# Nanobody mutations at a helical site on holo-[acyl-carrier-protein] synthase

The target is holo-[acyl-carrier-protein] synthase from Pseudomonadota: MIIGIGTDIVKISRIHQALTRFGHRFAEKILTEYEMDRFKKHVQPARYLAKRFAVKEAFSKAMGTGIRSPVTWKNIGTTHYPSGAPRLDFSLTLQELVKSRGITHTHLTVTDEENMAIAFVILERD

The starting binder is a nanobody (VHH): QLQLQESGPGLVKPSETLSLTCTVSGGSIFTLLYFWGWIRQPPGKGLEWIGHILYLGLADYNPSLENRVTISVDTSKNQFSLKLSSVTAADTAVYYCARFGYDESDPSVLLLDYRGQGTLVTVSS

Here is the predicted structure of the unmutated complex.
């Protein structure tokens, strides 16, 4: 049973503008430590950050909360299955909330084209 | 339609903290498109930029004020606020909350595109 859906679209140029104005302080507000390490090595850092931003926003919409504790920028991450497909990666605090809501499966897809990044999240329970 | 509304005390004693809130309606502060901030106009003088904030908590302040000023966002109420500490009579002004957007031709420049009606704050004993 689907119990939540969220999507978000982000202009990559707006992420780039914020990075130019604030440097890594902007990325540090958004990214987990793991994501920050990958961001620093990424050949297209604004695209990387835009996709991670879109994931976090899409998830917060699927939860129906928006970004508010414990659904925070730092508690929502993205990692990958061995296949290379993206997956949500929650802090321990957020895992507790997700479990308490009865969420048993999460689905994530992320893409970018030209100046846009899009994320889509589905939350399910058995 | 976007509206910005200032609220807070109209009278503040010298050396105390001036505190104002801006309530945003007809639009969300949760966006990378805009910065939210404050300008003021002392009696008989031009507009002075105080500072602005991106909703994630990243702010820029007027260097002449930065030691005394804090701008904050309240994400739960679609509001942002101004605190100016250690006020003197020189801080008497009409205070406006405002929205700033990027200049399309030069993204290092922010342009004022909306402001509230303004609220007079008098610093007096």

The site is mostly helical. It combines the target's basic Lys11, Arg14, Arg21, Arg25 and Lys29 with its hydrophobic Phe22, Phe26, Ile30, Phe53 and Trp73. All three binding loops of the nanobody, CDR1 to CDR3, reach it. Numbering is sequential along each chain and follows no antibody scheme.

Every structure and every change in binding here comes from computation, with nothing measured. Each round mutates the working design, the best sequence so far, and is compared with it.

## 1. L58S/S108D

With L58S/S108D, predicted binding is reduced. In the starting design, CDR2 Leu58 lies against the target's Phe22, Arg25, Phe26 and Lys29, while CDR3 Ser108 has a backbone hydrogen bond with target Arg21. Serine offers much less nonpolar surface than leucine, but the variant cannot be placed reliably, and the two effects are not separated here.

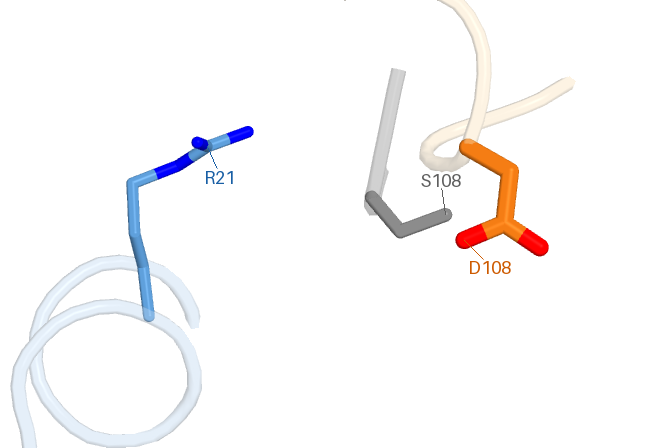
S108D laid onto the earlier pose, with the old side chain gray, the new one orange and target Arg21 blue. In every panel, a dashed line is a polar contact in that particular model; a bond that most other predictions lack is treated as absent in the text.

## 2. L110I

L110I leaves predicted binding essentially unchanged. Both isomers rest against target Arg21 from CDR3, suggesting that this contact tolerates a shift in branching. The working design keeps Leu110.

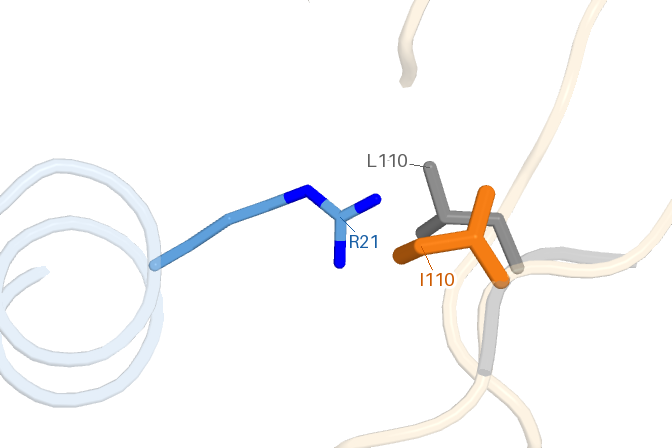
L110I beside target Arg21.

## 3. L58K/S108Q

The L58K/S108Q variant is predicted to bind worse. Its contacts are uncertain. Lysine would bring a positive charge near the target's Arg25 and Lys29, where leucine supplies hydrophobic packing, although the glutamine in CDR3 could also be responsible.

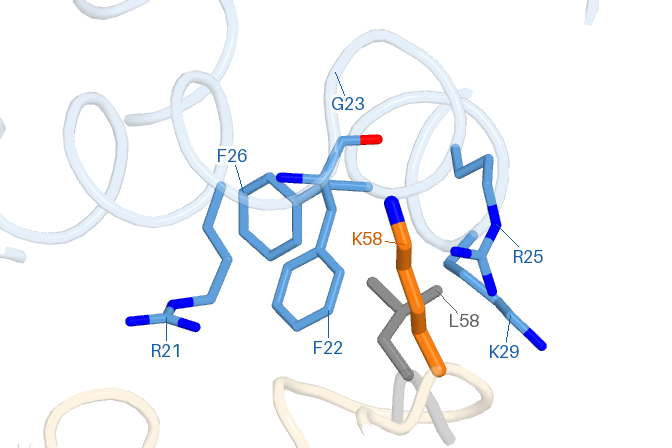
L58K laid onto the earlier pose, near target Phe22, Arg25, Phe26 and Lys29.

## 4. Y55I

Computed binding goes down with Y55I. CDR2 Tyr55 hydrogen-bonds to target Glu57 and leans on target Trp73. No dependable pose emerges for the variant, but isoleucine has neither the hydroxyl nor the ring, a plausible reason for the loss.

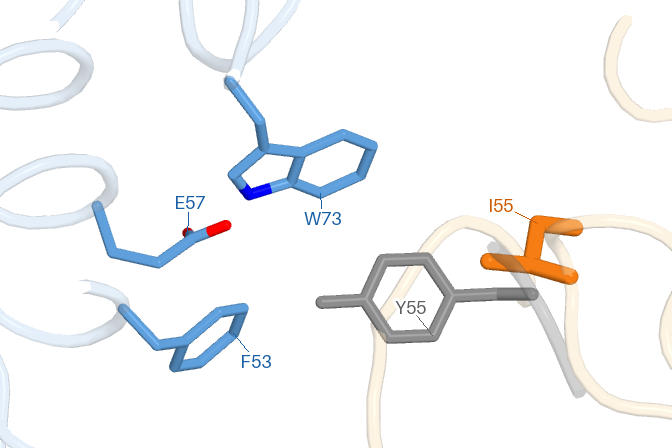
Y55I with target Phe53, Glu57 and Trp73.

## 5. A59L/P107T

Together, A59L/P107T are predicted to be harmful. CDR2 Ala59 only grazes target Phe22, and CDR3 Pro107 sits against target Gln17. Leucine might crowd its surroundings, or removing proline might loosen the loop; the modelled complex is too uncertain to tell.

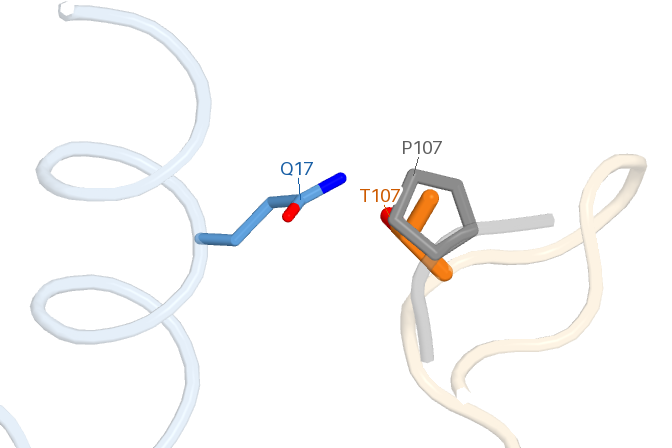
P107T beside target Gln17.

## 6. Y55L

Y55L lowers predicted affinity. The variant has no trustworthy placement, but leucine cannot reproduce tyrosine's hydrogen bond to target Glu57. Alongside round 4, this suggests that hydrophobicity alone is insufficient here, however the side chain branches.

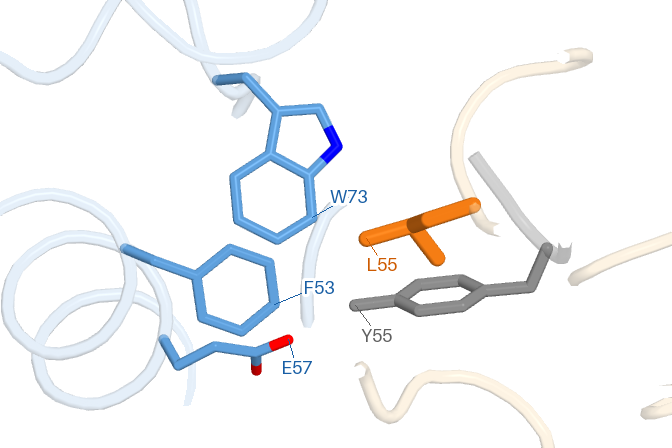
Y55L near target Phe53, Glu57 and Trp73.

## 7. Y55I/A59L

Predicted binding is reduced by Y55I/A59L. The pair removes the tyrosine facing target Glu57 and Trp73 and adds bulk near target Phe22, leaving the new contacts unresolved. Y55I is unfavorable alone, and the added leucine does not rescue it.

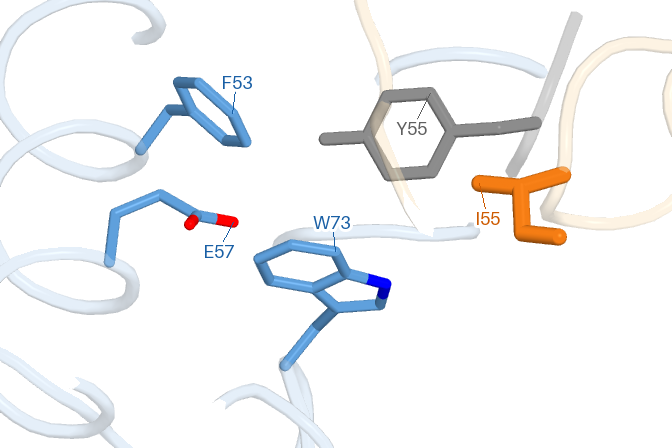
Y55I alongside target Phe53, Glu57 and Trp73.

## 8. S108D

On its own, S108D is predicted to be harmful. An acid near target Arg21 might look attractive, but the existing hydrogen bond is a backbone contact, which does not show that an aspartate side chain could pair with the arginine. Without a reliable pose, the cause stays open.

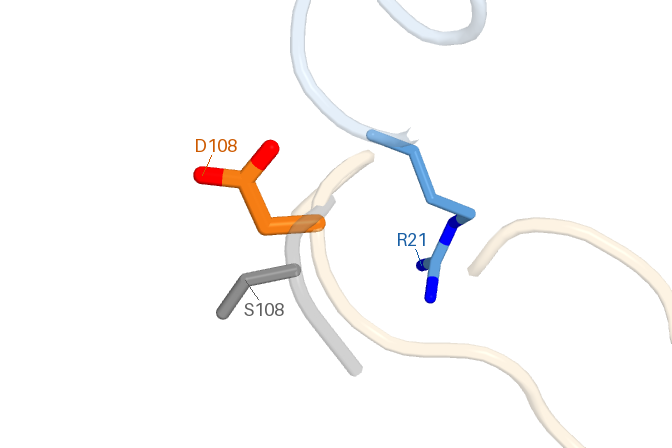
S108D next to target Arg21.

## 9. F35N

F35N improves predicted binding. CDR1 Phe35 presses against target Arg21 and Phe22, whereas the smaller asparagine just brushes Phe22. Binder His52 meanwhile gains a hydrogen bond to Arg21, so removing the ring may give that arginine better access to polar partners. F35N enters the working design.

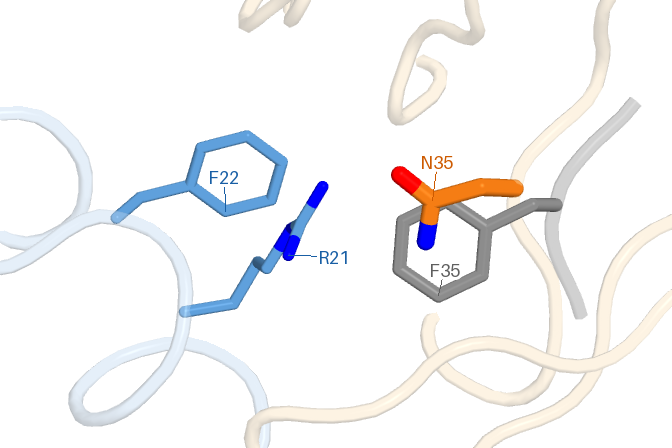
F35N with target Arg21 and Phe22.

## 10. P107M/L110I

Computed binding goes down sharply with P107M/L110I. Binder Pro107 and Leu110 contact target Gln17 and Arg21 respectively, and their replacements cannot be located with confidence. Since L110I is neutral in round 2, suspicion falls on the loss of proline's rigidity, though that earlier test lacks Asn35.

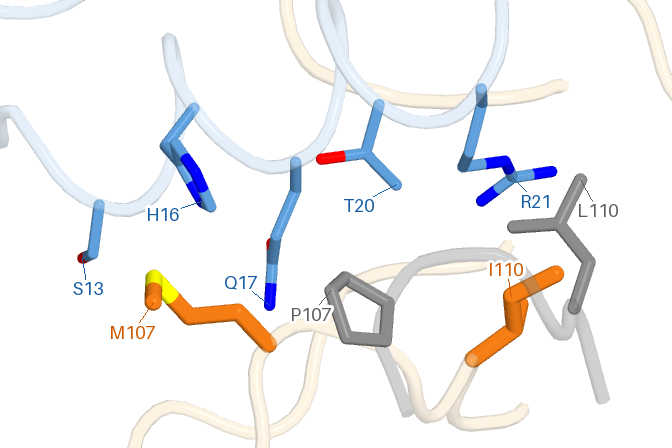
P107M/L110I near target Gln17, Thr20 and Arg21.

## 11. Y55T

The Y55T variant is predicted to bind far worse. In the current working design, Tyr55 only skims target Phe53, Glu57 and Trp73, and the variant's pose is uncertain, so contacts do not explain so large a drop. The ring may help maintain the shape of CDR2.

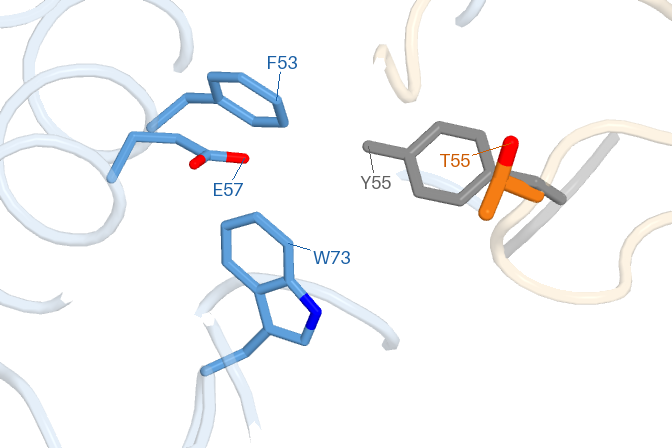
Y55T beside target Phe53, Glu57 and Trp73.

## 12. L33R

With L33R, predicted affinity is much higher. Like leucine, the CDR1 arginine lies along target Arg14, now bringing like charges close together. Binder Pro107 also gains contact with target Thr20. These contacts hardly account for the gain, though a long side chain with a water-friendly tip may suit this spot. L33R is carried forward.

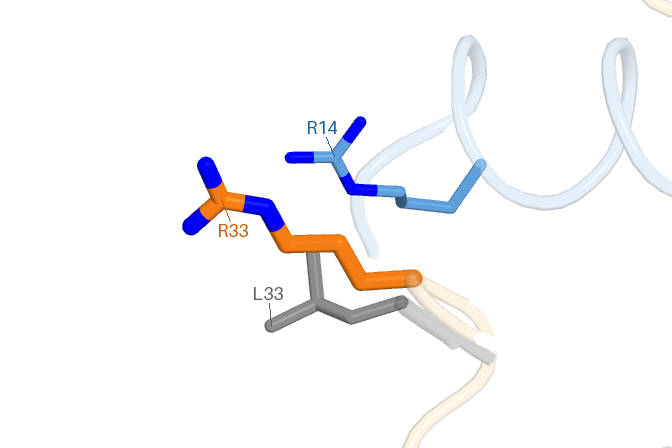
L33R next to target Arg14.

## 13. R33E/S108M

Computed binding goes up with R33E/S108M. Glu33 lies against target Lys11 and Arg14 and forms salt bridges with both, replacing the like-charge pairing. Met108 gives up serine's backbone hydrogen bond to target Arg21 and settles against target Gln17 and Thr20.

Elsewhere, binder Asn35 and Tyr102 gain hydrogen bonds to Arg21, and Tyr102 shifts its packing from Arg21 to Arg14. Binder Asp60 loses a salt bridge to target Arg25, and Pro107 loses its packing against Gln17. Charge complementarity and added nonpolar contact may both contribute, but this round cannot divide the credit. Both mutations join the working design.

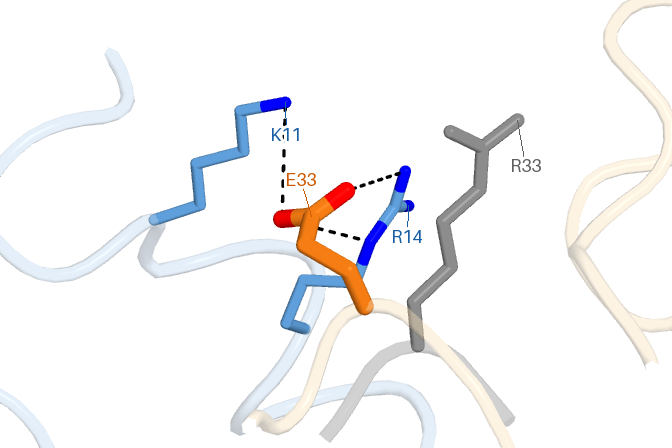
R33E with target Lys11 and Arg14.

## 14. E33Y/N35Q

E33Y/N35Q greatly reduces predicted binding. Tyr33 still touches target Lys11 and Arg14 but forms no salt bridges. Gln35 rests on target Phe22, without asparagine's hydrogen bond to target Arg21. Binder Tyr102 also loses its bond to Arg21, and both it and Leu32 come away from Arg14. New contacts from CDR3 Pro107, Met108 and Leu110 apparently do not compensate.

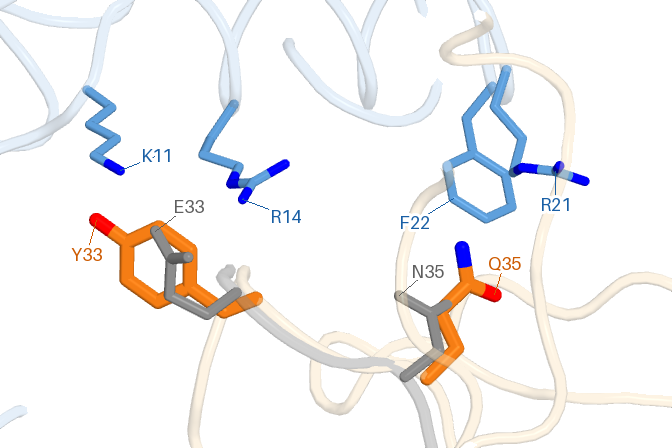
E33Y/N35Q near target Lys11, Arg14, Arg21 and Phe22.

## 15. E33I

Predicted affinity is much lower with E33I. Isoleucine loses the salt bridges to target Lys11 and Arg14 and scarcely reaches the latter. Binder Asn35 and Tyr102 lose their hydrogen bonds to target Arg21, although His52 gains one. This single mutation supports a role for glutamate's charge and reach, with effects that seem to spread across the interface.

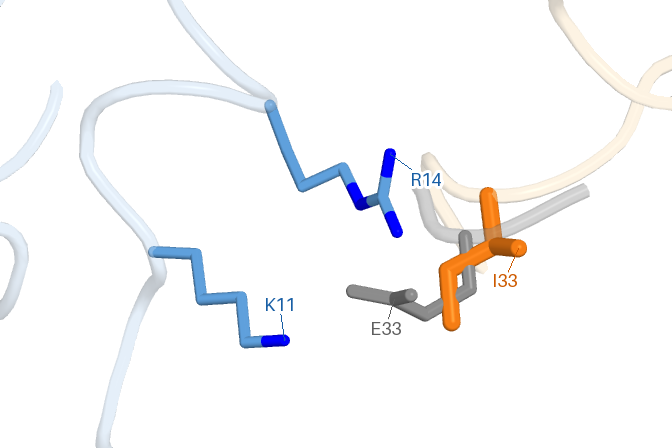
E33I beside target Lys11 and Arg14.

## 16. H52Y

H52Y is predicted to be very harmful. CDR2 His52 has only marginal contact with target Arg21, while tyrosine both packs against it and hydrogen-bonds to it. However, binder Leu32 loses contact with target Arg14. The larger ring may displace CDR1, but the contacts do not clearly explain the size of the loss.

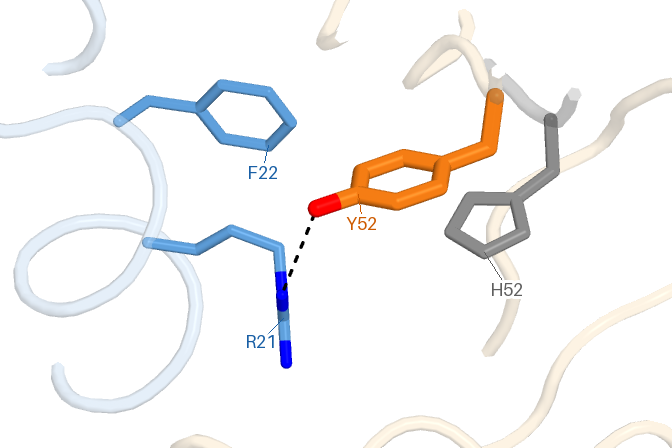
H52Y with target Arg21 and Phe22.

## 17. E33A

Computed binding goes down with E33A. Alanine keeps contact with target Arg14 but loses the salt bridges to it and to Lys11. As with isoleucine, hydrogen bonding to target Arg21 passes from binder Asn35 and Tyr102 to His52. The penalty is milder, perhaps because a methyl group fits more easily than a branched side chain.

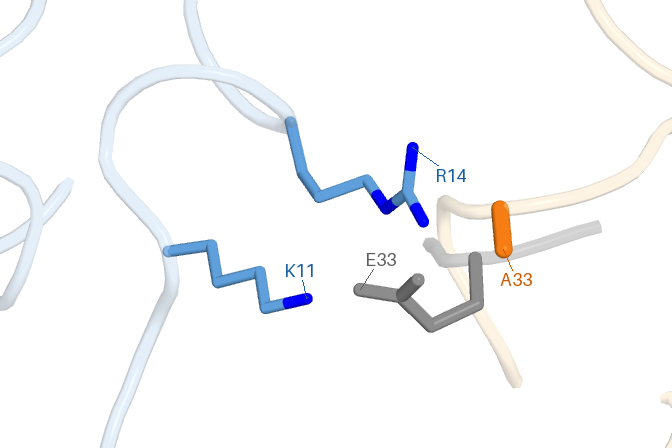
E33A near target Lys11 and Arg14.

## The resulting design and what the target favors

The best design overall is that of round 13. It carries L33E/F35N/S108M relative to the start, has a confidently modelled interface and is predicted to bind far better.

Its sequence is: QLQLQESGPGLVKPSETLSLTCTVSGGSIFTLEYNWGWIRQPPGKGLEWIGHILYLGLADYNPSLENRVTISVDTSKNQFSLKLSSVTAADTAVYYCARFGYDESDPMVLLLDYRGQGTLVTVSS

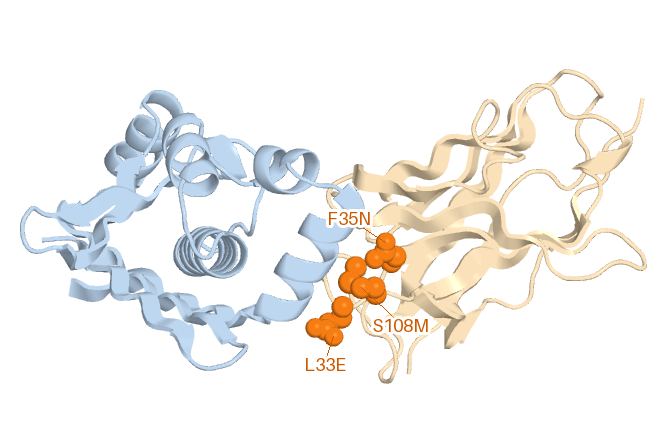
The final complex, with the target pale blue, the binder pale orange and the side chains changed by L33E/F35N/S108M as orange spheres.

The predictions favor a binder with hydrophobic side chains over the target's aromatic patch and polar partners for its basic residues. Binder Leu32, Leu54, Leu56 and Leu58 cover the patch around target Phe26, although none is tested alone. At binder position 33, long charged side chains fare best, with glutamate pairing with target Lys11 and Arg14. Target Arg21 is met by binder Asn35, Asp60 and Tyr102, and the small amide at 35 is preferred to phenylalanine. In CDR3, Pro107 and Met108 engage the helix bearing target Gln17 and Thr20, though methionine's separate contribution is unknown.

The predictions also favor keeping the binder's Tyr55 and His52, despite their light contacts. They disfavor aliphatic residues or threonine at 55, tyrosine at 52, aliphatic residues at 33 and aspartate at 108. Replacing Leu58 or Pro107, enlarging Ala59 or lengthening Asn35 also looks risky, though that evidence comes only from paired mutations.